# Designing a minibinder against 7,8-dihydroneopterin aldolase

The target is bacterial 7,8-dihydroneopterin aldolase, an enzyme of folate synthesis. The binder is a helical protein of 88 residues.

Target sequence: MDRIHVTGMRFYGYHGVFAEETKLGQRFNVDLSIGLALAEAGRTDDLTKSVNYAELYEATKRVVEGEPLQLVEALADRIAKAVFALDERIQEASIKVIKPDPPIAGHYEHVAVEINRLRGDYA

Starting binder: GLPEWMVDDLEWGADNVKRMKEADIKELKEYKEAIEKLKQYVEEAEEAEEEEDESLEERLKLWFKRRILELLIKKAEELLKKRKKEEQ

The site on the target spans strand residues Arg10, Tyr12 and Arg27, a helical patch of Ala19, Glu20, Lys23 and Leu24, and loop residues Tyr14, Asp101, Pro103, Ala105, Gly106 and His107. Initially, the binder's first helix faces the strands and Tyr14, while its second runs from the helical patch to His107.

Every structure and binding outcome here is a computed prediction, with no experiment behind it. Each design is made from, and compared with, the best one so far, called the parent. All changes are to the binder.

1. The changes E4F, D9N, E30D and K65V are predicted to weaken binding. In the parent, binder Glu4 and Glu30 form salt bridges with target Arg10 and Lys23. Phenylalanine cannot form such a bridge, and aspartate has less reach than glutamate. The other changes remove charges near target Asp101. The variant cannot be placed reliably, so the cause remains open.

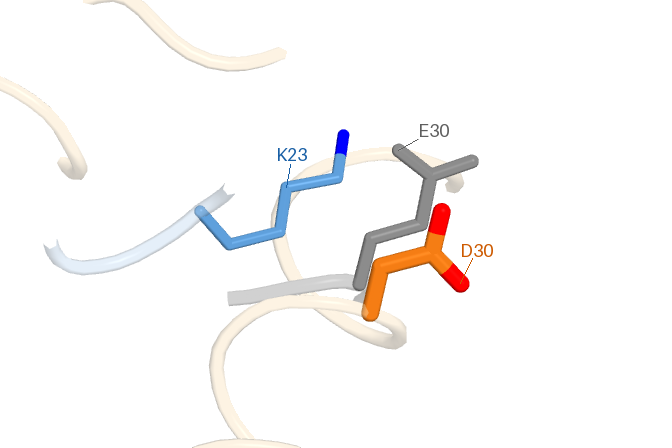
E30D is shown near target Lys23, with the old side chain gray, the new one orange and target residues blue. Only one of the repeated predictions is pictured each time, with dashes for its possible hydrogen bonds; some don't hold up in repeat predictions, and the text doesn't count them.

2. With K37E and E52K, the modelled interface deteriorates. Binder Lys37 had paired with target Glu20, and Glu52 had rested against target His107. Reversing the charge at 37 could turn attraction into repulsion, but there is no dependable pose to check, and either change may be responsible.

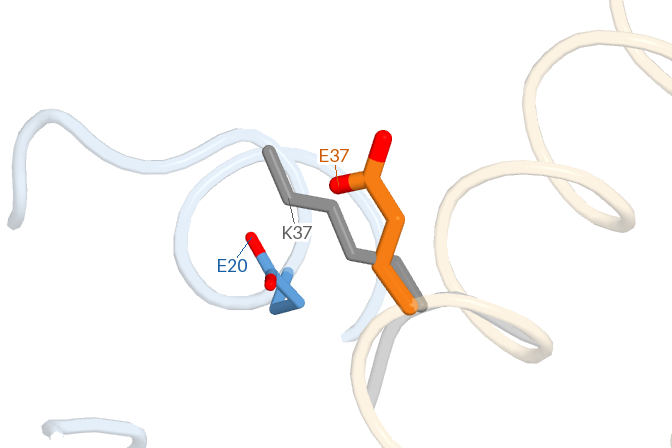
K37E is shown beside target Glu20.

3. E4K alone leaves predicted binding about the same. The binder loses its salt bridge to target Arg10, and the new lysine lies against that arginine despite their like charges. This bridge evidently contributes little, perhaps because water screens charges near the end of the helix. The parent keeps Glu4.

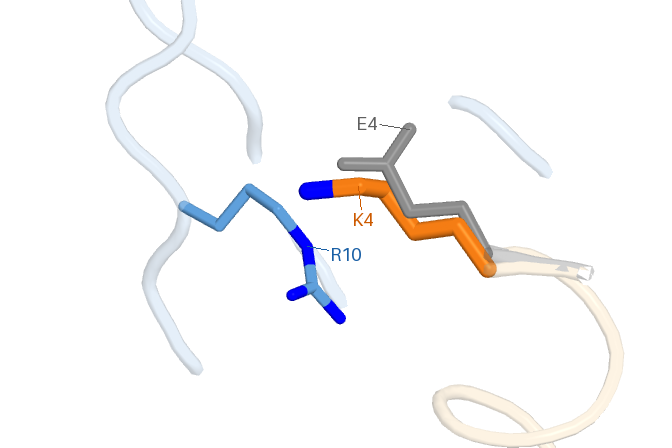
E4K is shown beside target Arg10.

4. Together, N16Y, A34E, I35F and K37R are predicted to weaken binding. Binder Asn16, Ala34 and Ile35 all touched target Leu24, so larger side chains could crowd it, and Glu34 brings charge to a nonpolar contact. Arg37 retains the charge that suited target Glu20. With the new pose uncertain, crowding is only an inference.

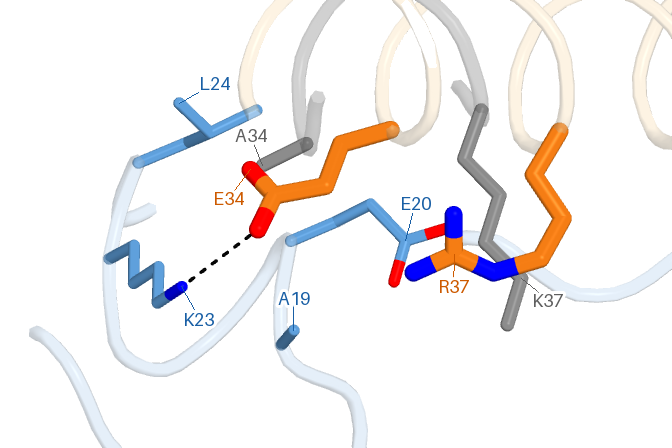
A34E and K37R are shown with target Ala19, Glu20, Lys23 and Leu24.

5. The single change E52L makes the modelled interface deteriorate. Binder Glu52 lay against target His107, and the leucine variant finds no trustworthy placement. Lysine here also accompanied a decline in design 2, so this parent may favor an acid near the histidine, though the contact alone does not establish why.

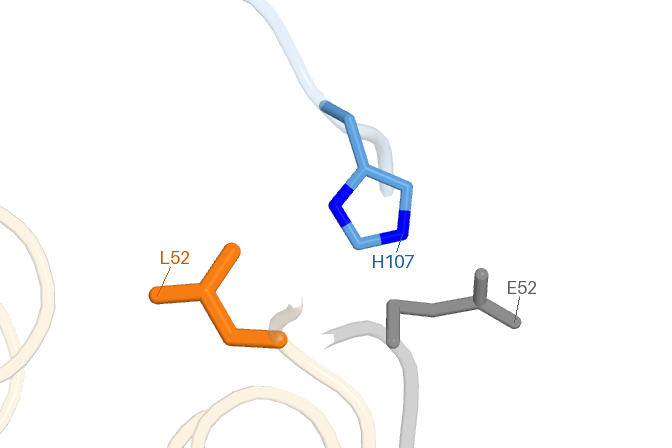
E52L is overlaid on the parent's pose near target His107.

6. Y31D, A34V, I35R and E54L are predicted to weaken binding. Binder Tyr31 had covered target Lys23 and Leu24, with Ala34 and Ile35 also meeting Leu24; Glu54 had no consistent partner. Putting charges into this largely nonpolar cluster is a plausible cost, although the variant's position is too uncertain to tell.

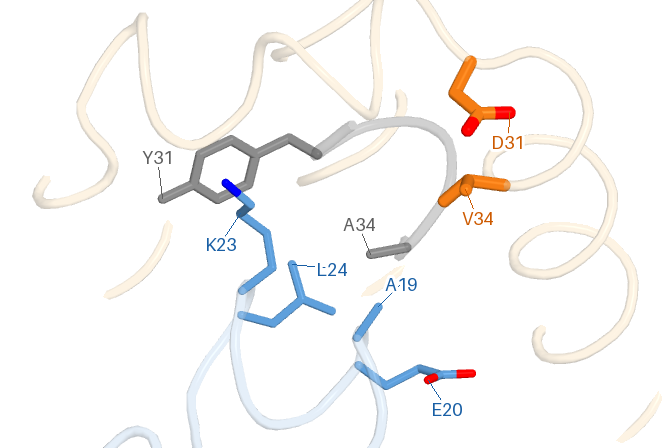
A34V and Y31D are overlaid on the parent's pose with target Ala19, Glu20, Lys23 and Leu24.

7. After D8E and N16D, the modelled interface deteriorates and no reliable pose emerges. Binder Asp8 had bridged target Arg10 and Arg27, while Asn16 hydrogen-bonded to target Tyr12 and the Leu24 backbone. Both changes look conservative, yet glutamate shifts the charge outward, and aspartate cannot donate a hydrogen bond as asparagine does. Either could matter.

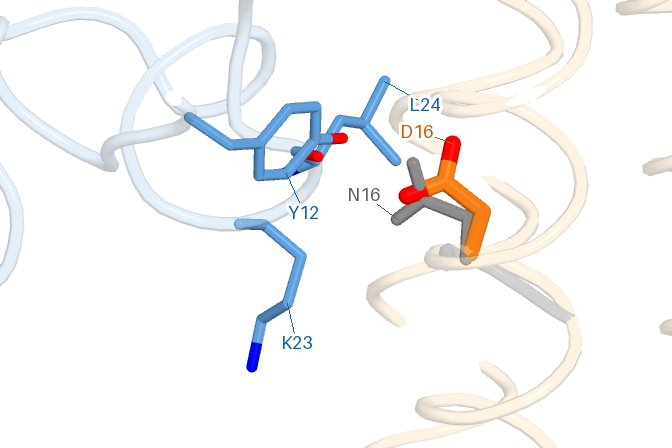
N16D is overlaid on the parent's pose with target Tyr12, Lys23 and Leu24.

8. Combining N16M, R19Y, A48H and K65R is predicted to weaken binding. The changes replace binder Asn16 beside target Leu24, Arg19 with its hydrogen bond to target Tyr14, and Ala48 against target His107. Binder Lys65 had only grazed target Asp101. Several regions change at once, and the unresolved pose cannot single one out.

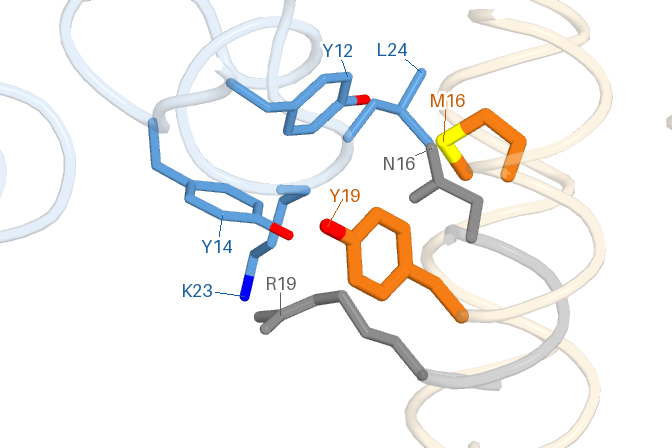
R19Y and N16M are shown with target Tyr12, Tyr14, Lys23 and Leu24.

9. With Y31F alone, the modelled interface improves. The binder's ring still lies against target Lys23 and Leu24, and binder Ala34 now reaches Lys23 too. Only a hydroxyl is removed, which suggests that a purely nonpolar ring better suits the leucine and the carbon stretch of the lysine. This design becomes the parent.

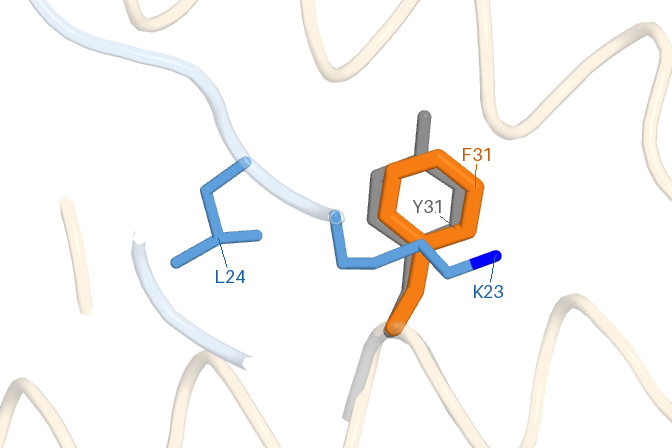
Y31F is shown with target Lys23 and Leu24.

10. The pair D15K and R19P is predicted to weaken binding. Binder position 15 trades a hydrogen bond to target Tyr14 for contact with target Tyr12. Pro19 loses the arginine's hold on target Tyr14 and the Lys23 backbone, and proline may also distort the helix. Elsewhere, binder Trp12 loses its hydrogen bond to the target Leu24 backbone, and binder Ala34 leaves Lys23.

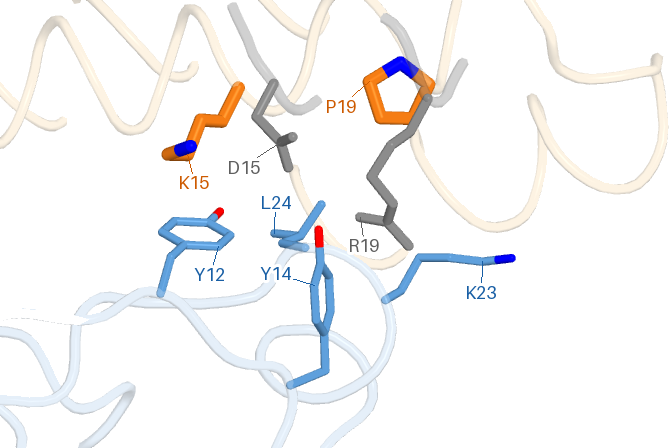
D15K and R19P are shown with target Tyr12, Tyr14, Lys23 and Leu24.

11. D15R, N16V, E22K and L62D together are predicted to strengthen binding. Binder Arg15 settles against target Tyr12, giving up the aspartate's hydrogen bond to Tyr14. Val16 still touches target Leu24, though both it and binder Trp12 now lack hydrogen bonds to that backbone. A compact nonpolar residue may suit this spot, but no change is isolated. Binder Lys22 and Asp62 make no lasting contact, while the binder's Ala45 backbone gains a hydrogen bond to target His107. All four changes carry forward.

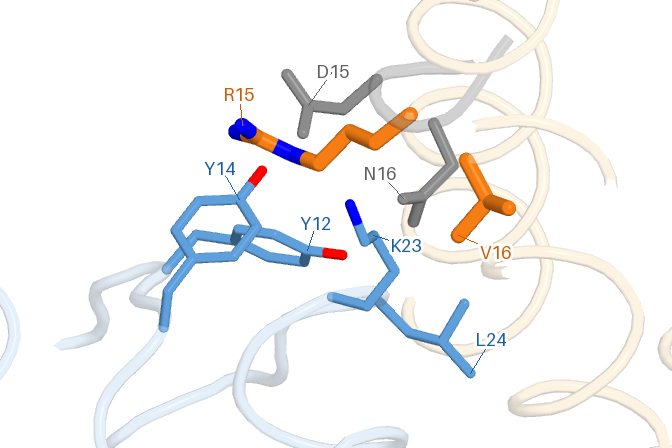
N16V and D15R are shown with target Tyr12, Tyr14, Lys23 and Leu24.

12. The modelled interface deteriorates sharply with R15Y and R19Q. Binder Tyr15 preserves contact with target Tyr12, but Gln19 only brushes target Tyr14, losing the arginine's hydrogen bonds to it and to the Lys23 backbone. Binder Ala34 also leaves target Ala19. The contacts point toward position 19, where glutamine may be too short.

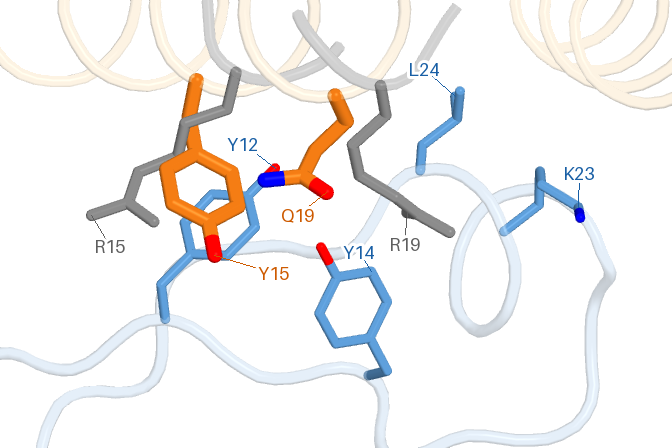
R19Q and R15Y are shown with target Tyr12, Tyr14, Lys23 and Leu24.

13. With W12D and K21E, binding is predicted to strengthen. Binder Trp12 had touched target Tyr12 and Leu24 and hydrogen-bonded to Tyr12 and the Gly25 backbone. Asp12 keeps contact with Tyr12 and forms a salt bridge to target Arg27, a likely benefit, since binder Glu21 has no regular partner. Binder Leu38 gains contact with target Leu24 as Phe31 loses it. There are apparent costs: binder Arg15 nears the like charge of Arg27, and hydrogen bonds to target Tyr14 and His107 disappear. Both changes are kept.

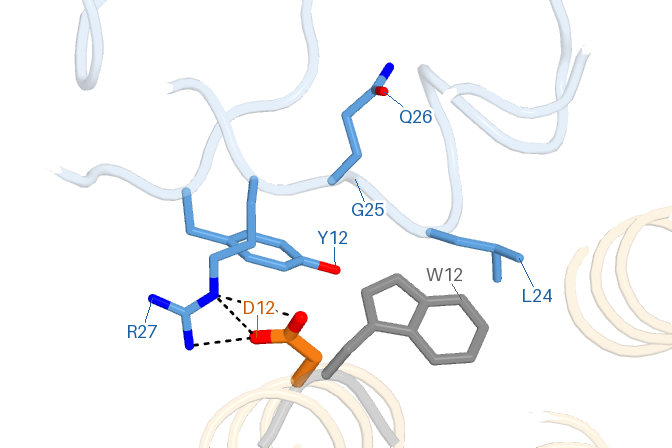
W12D is shown with target Tyr12, Leu24, Gly25, Gln26 and Arg27.

14. A48M and E49A are predicted to strengthen binding greatly. Where binder Ala48 touched target His107, Met48 lies across target Ala105 and Gly106, whose small size may let a long, flexible side chain approach the loop closely. Binder Ala49 skims His107, and Asp62 now hydrogen-bonds to it, while Glu4 loses some contact with target Arg10. The two changes share the credit and enter the parent.

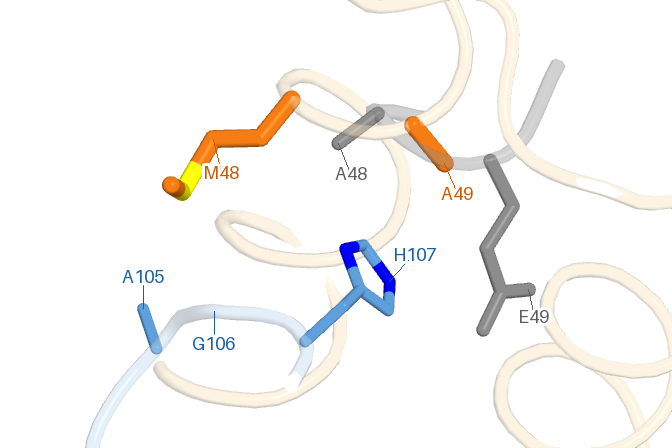
A48M and E49A are shown with target Ala105, Gly106 and His107.

15. Under E4K, R15P, R19Y and F31V, the modelled interface deteriorates severely, leaving no credible pose. E4K was tolerated earlier, so the others are likelier causes. They put proline within the helix facing target Tyr12, remove the arginine reaching target Tyr14 and Lys23, and take away the ring against Lys23.

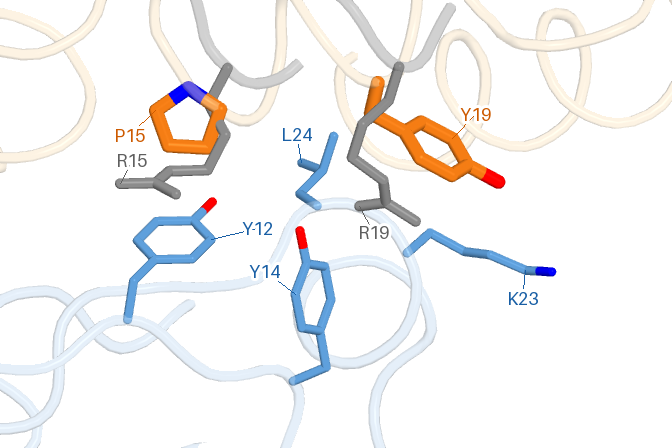
R19Y and R15P are shown with target Tyr12, Tyr14, Lys23 and Leu24.

16. R15M, R19K, L38M and K65R are predicted to weaken binding substantially. Much survives: binder Met15 meets target Tyr12, and Arg65 keeps the salt bridge to target Asp101. However, binder Lys19 touches target Tyr14 without the arginine's hydrogen bond to the Lys23 backbone, and Met38 keeps target Pro103 but trades Leu24 for Glu20. These modest shifts do not fully explain so large a decline.

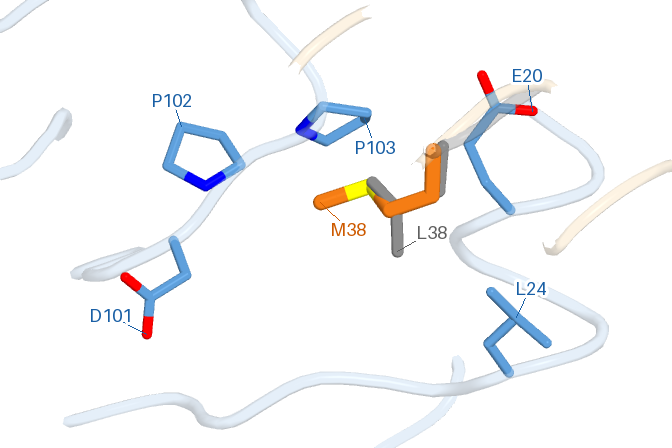
L38M is shown with target Glu20, Leu24, Asp101, Pro102 and Pro103.

17. With R19E and E27D, the modelled interface deteriorates markedly, and the binder's placement becomes uncertain. Binder Glu27 had only fleeting contact with target Lys23, making position 19 the likelier cause. Glutamate there cannot donate the arginine's hydrogen bond to the Lys23 backbone and offers less surface to target Tyr14.

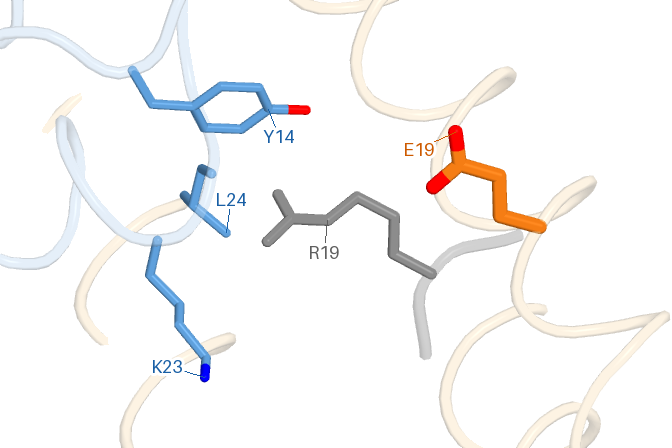
R19E is overlaid on the parent's pose with target Tyr14, Lys23 and Leu24.

18. V16F, I35A, M48L and K65I are predicted to weaken binding considerably. Around target Leu24, binder position 16 grows while 35 shrinks. Branched Leu48 may fit target Ala105 and Gly106 less well than methionine, and Ile65 cannot form a salt bridge with target Asp101. Without a dependable pose, these effects cannot be separated.

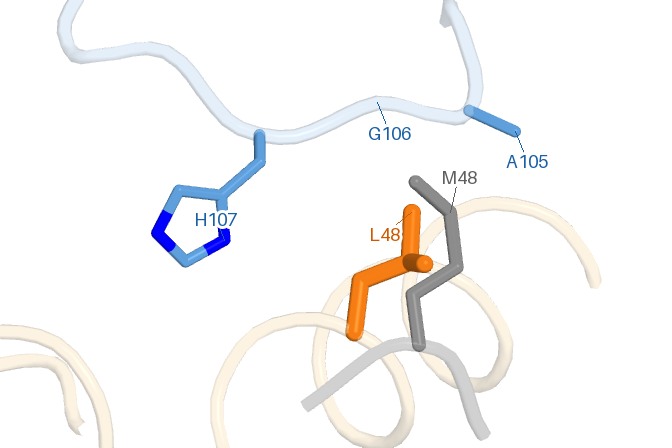
M48L is shown with target Ala105, Gly106 and His107.

Design 14 is the best overall, with a confidently modelled interface and predicted binding far stronger than at the start. It carries W12D, D15R, N16V, K21E, E22K, Y31F, A48M, E49A and L62D.

Final binder: GLPEWMVDDLEDGARVVKRMEKADIKELKEFKEAIEKLKQYVEEAEEMAEEEDESLEERLKDWFKRRILELLIKKAEELLKKRKKEEQ

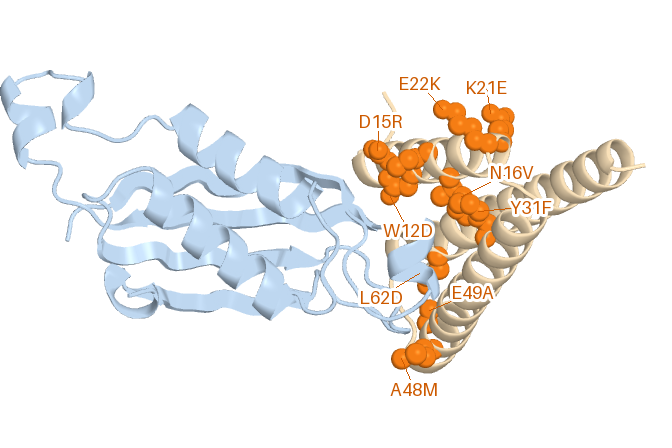
The final complex is shown with the target pale blue, the binder pale orange and side chains differing from the start as orange spheres.

The predictions favor a nonpolar cluster around target Leu24, formed by binder Val16, Ala34, Ile35 and Leu38, with Phe31 against target Lys23. On the target's loop, they favor binder Met48 over Ala105 and Gly106, alongside Ala49 and an Asp62 that hydrogen-bonds to His107.

Complementary charges surround this cluster: binder Asp8, Glu11 and Asp12 face target Arg27, binder Glu30 meets target Lys23, and binder Lys37 and Lys65 meet target Glu20 and Asp101. Binder Arg15 rests on target Tyr12, while Arg19 links target Tyr14 to the Lys23 backbone. Every design replacing Arg19 fares worse, though always with other changes present. The charge at binder position 4 seems to matter little.

The predictions argue against added bulk or charge around target Leu24, proline within the first helix, and loss of binder Arg19 or Glu52. Most of these preferences are inferred from grouped changes; only those for phenylalanine over tyrosine at 31 and glutamate over leucine at 52 rest on single changes.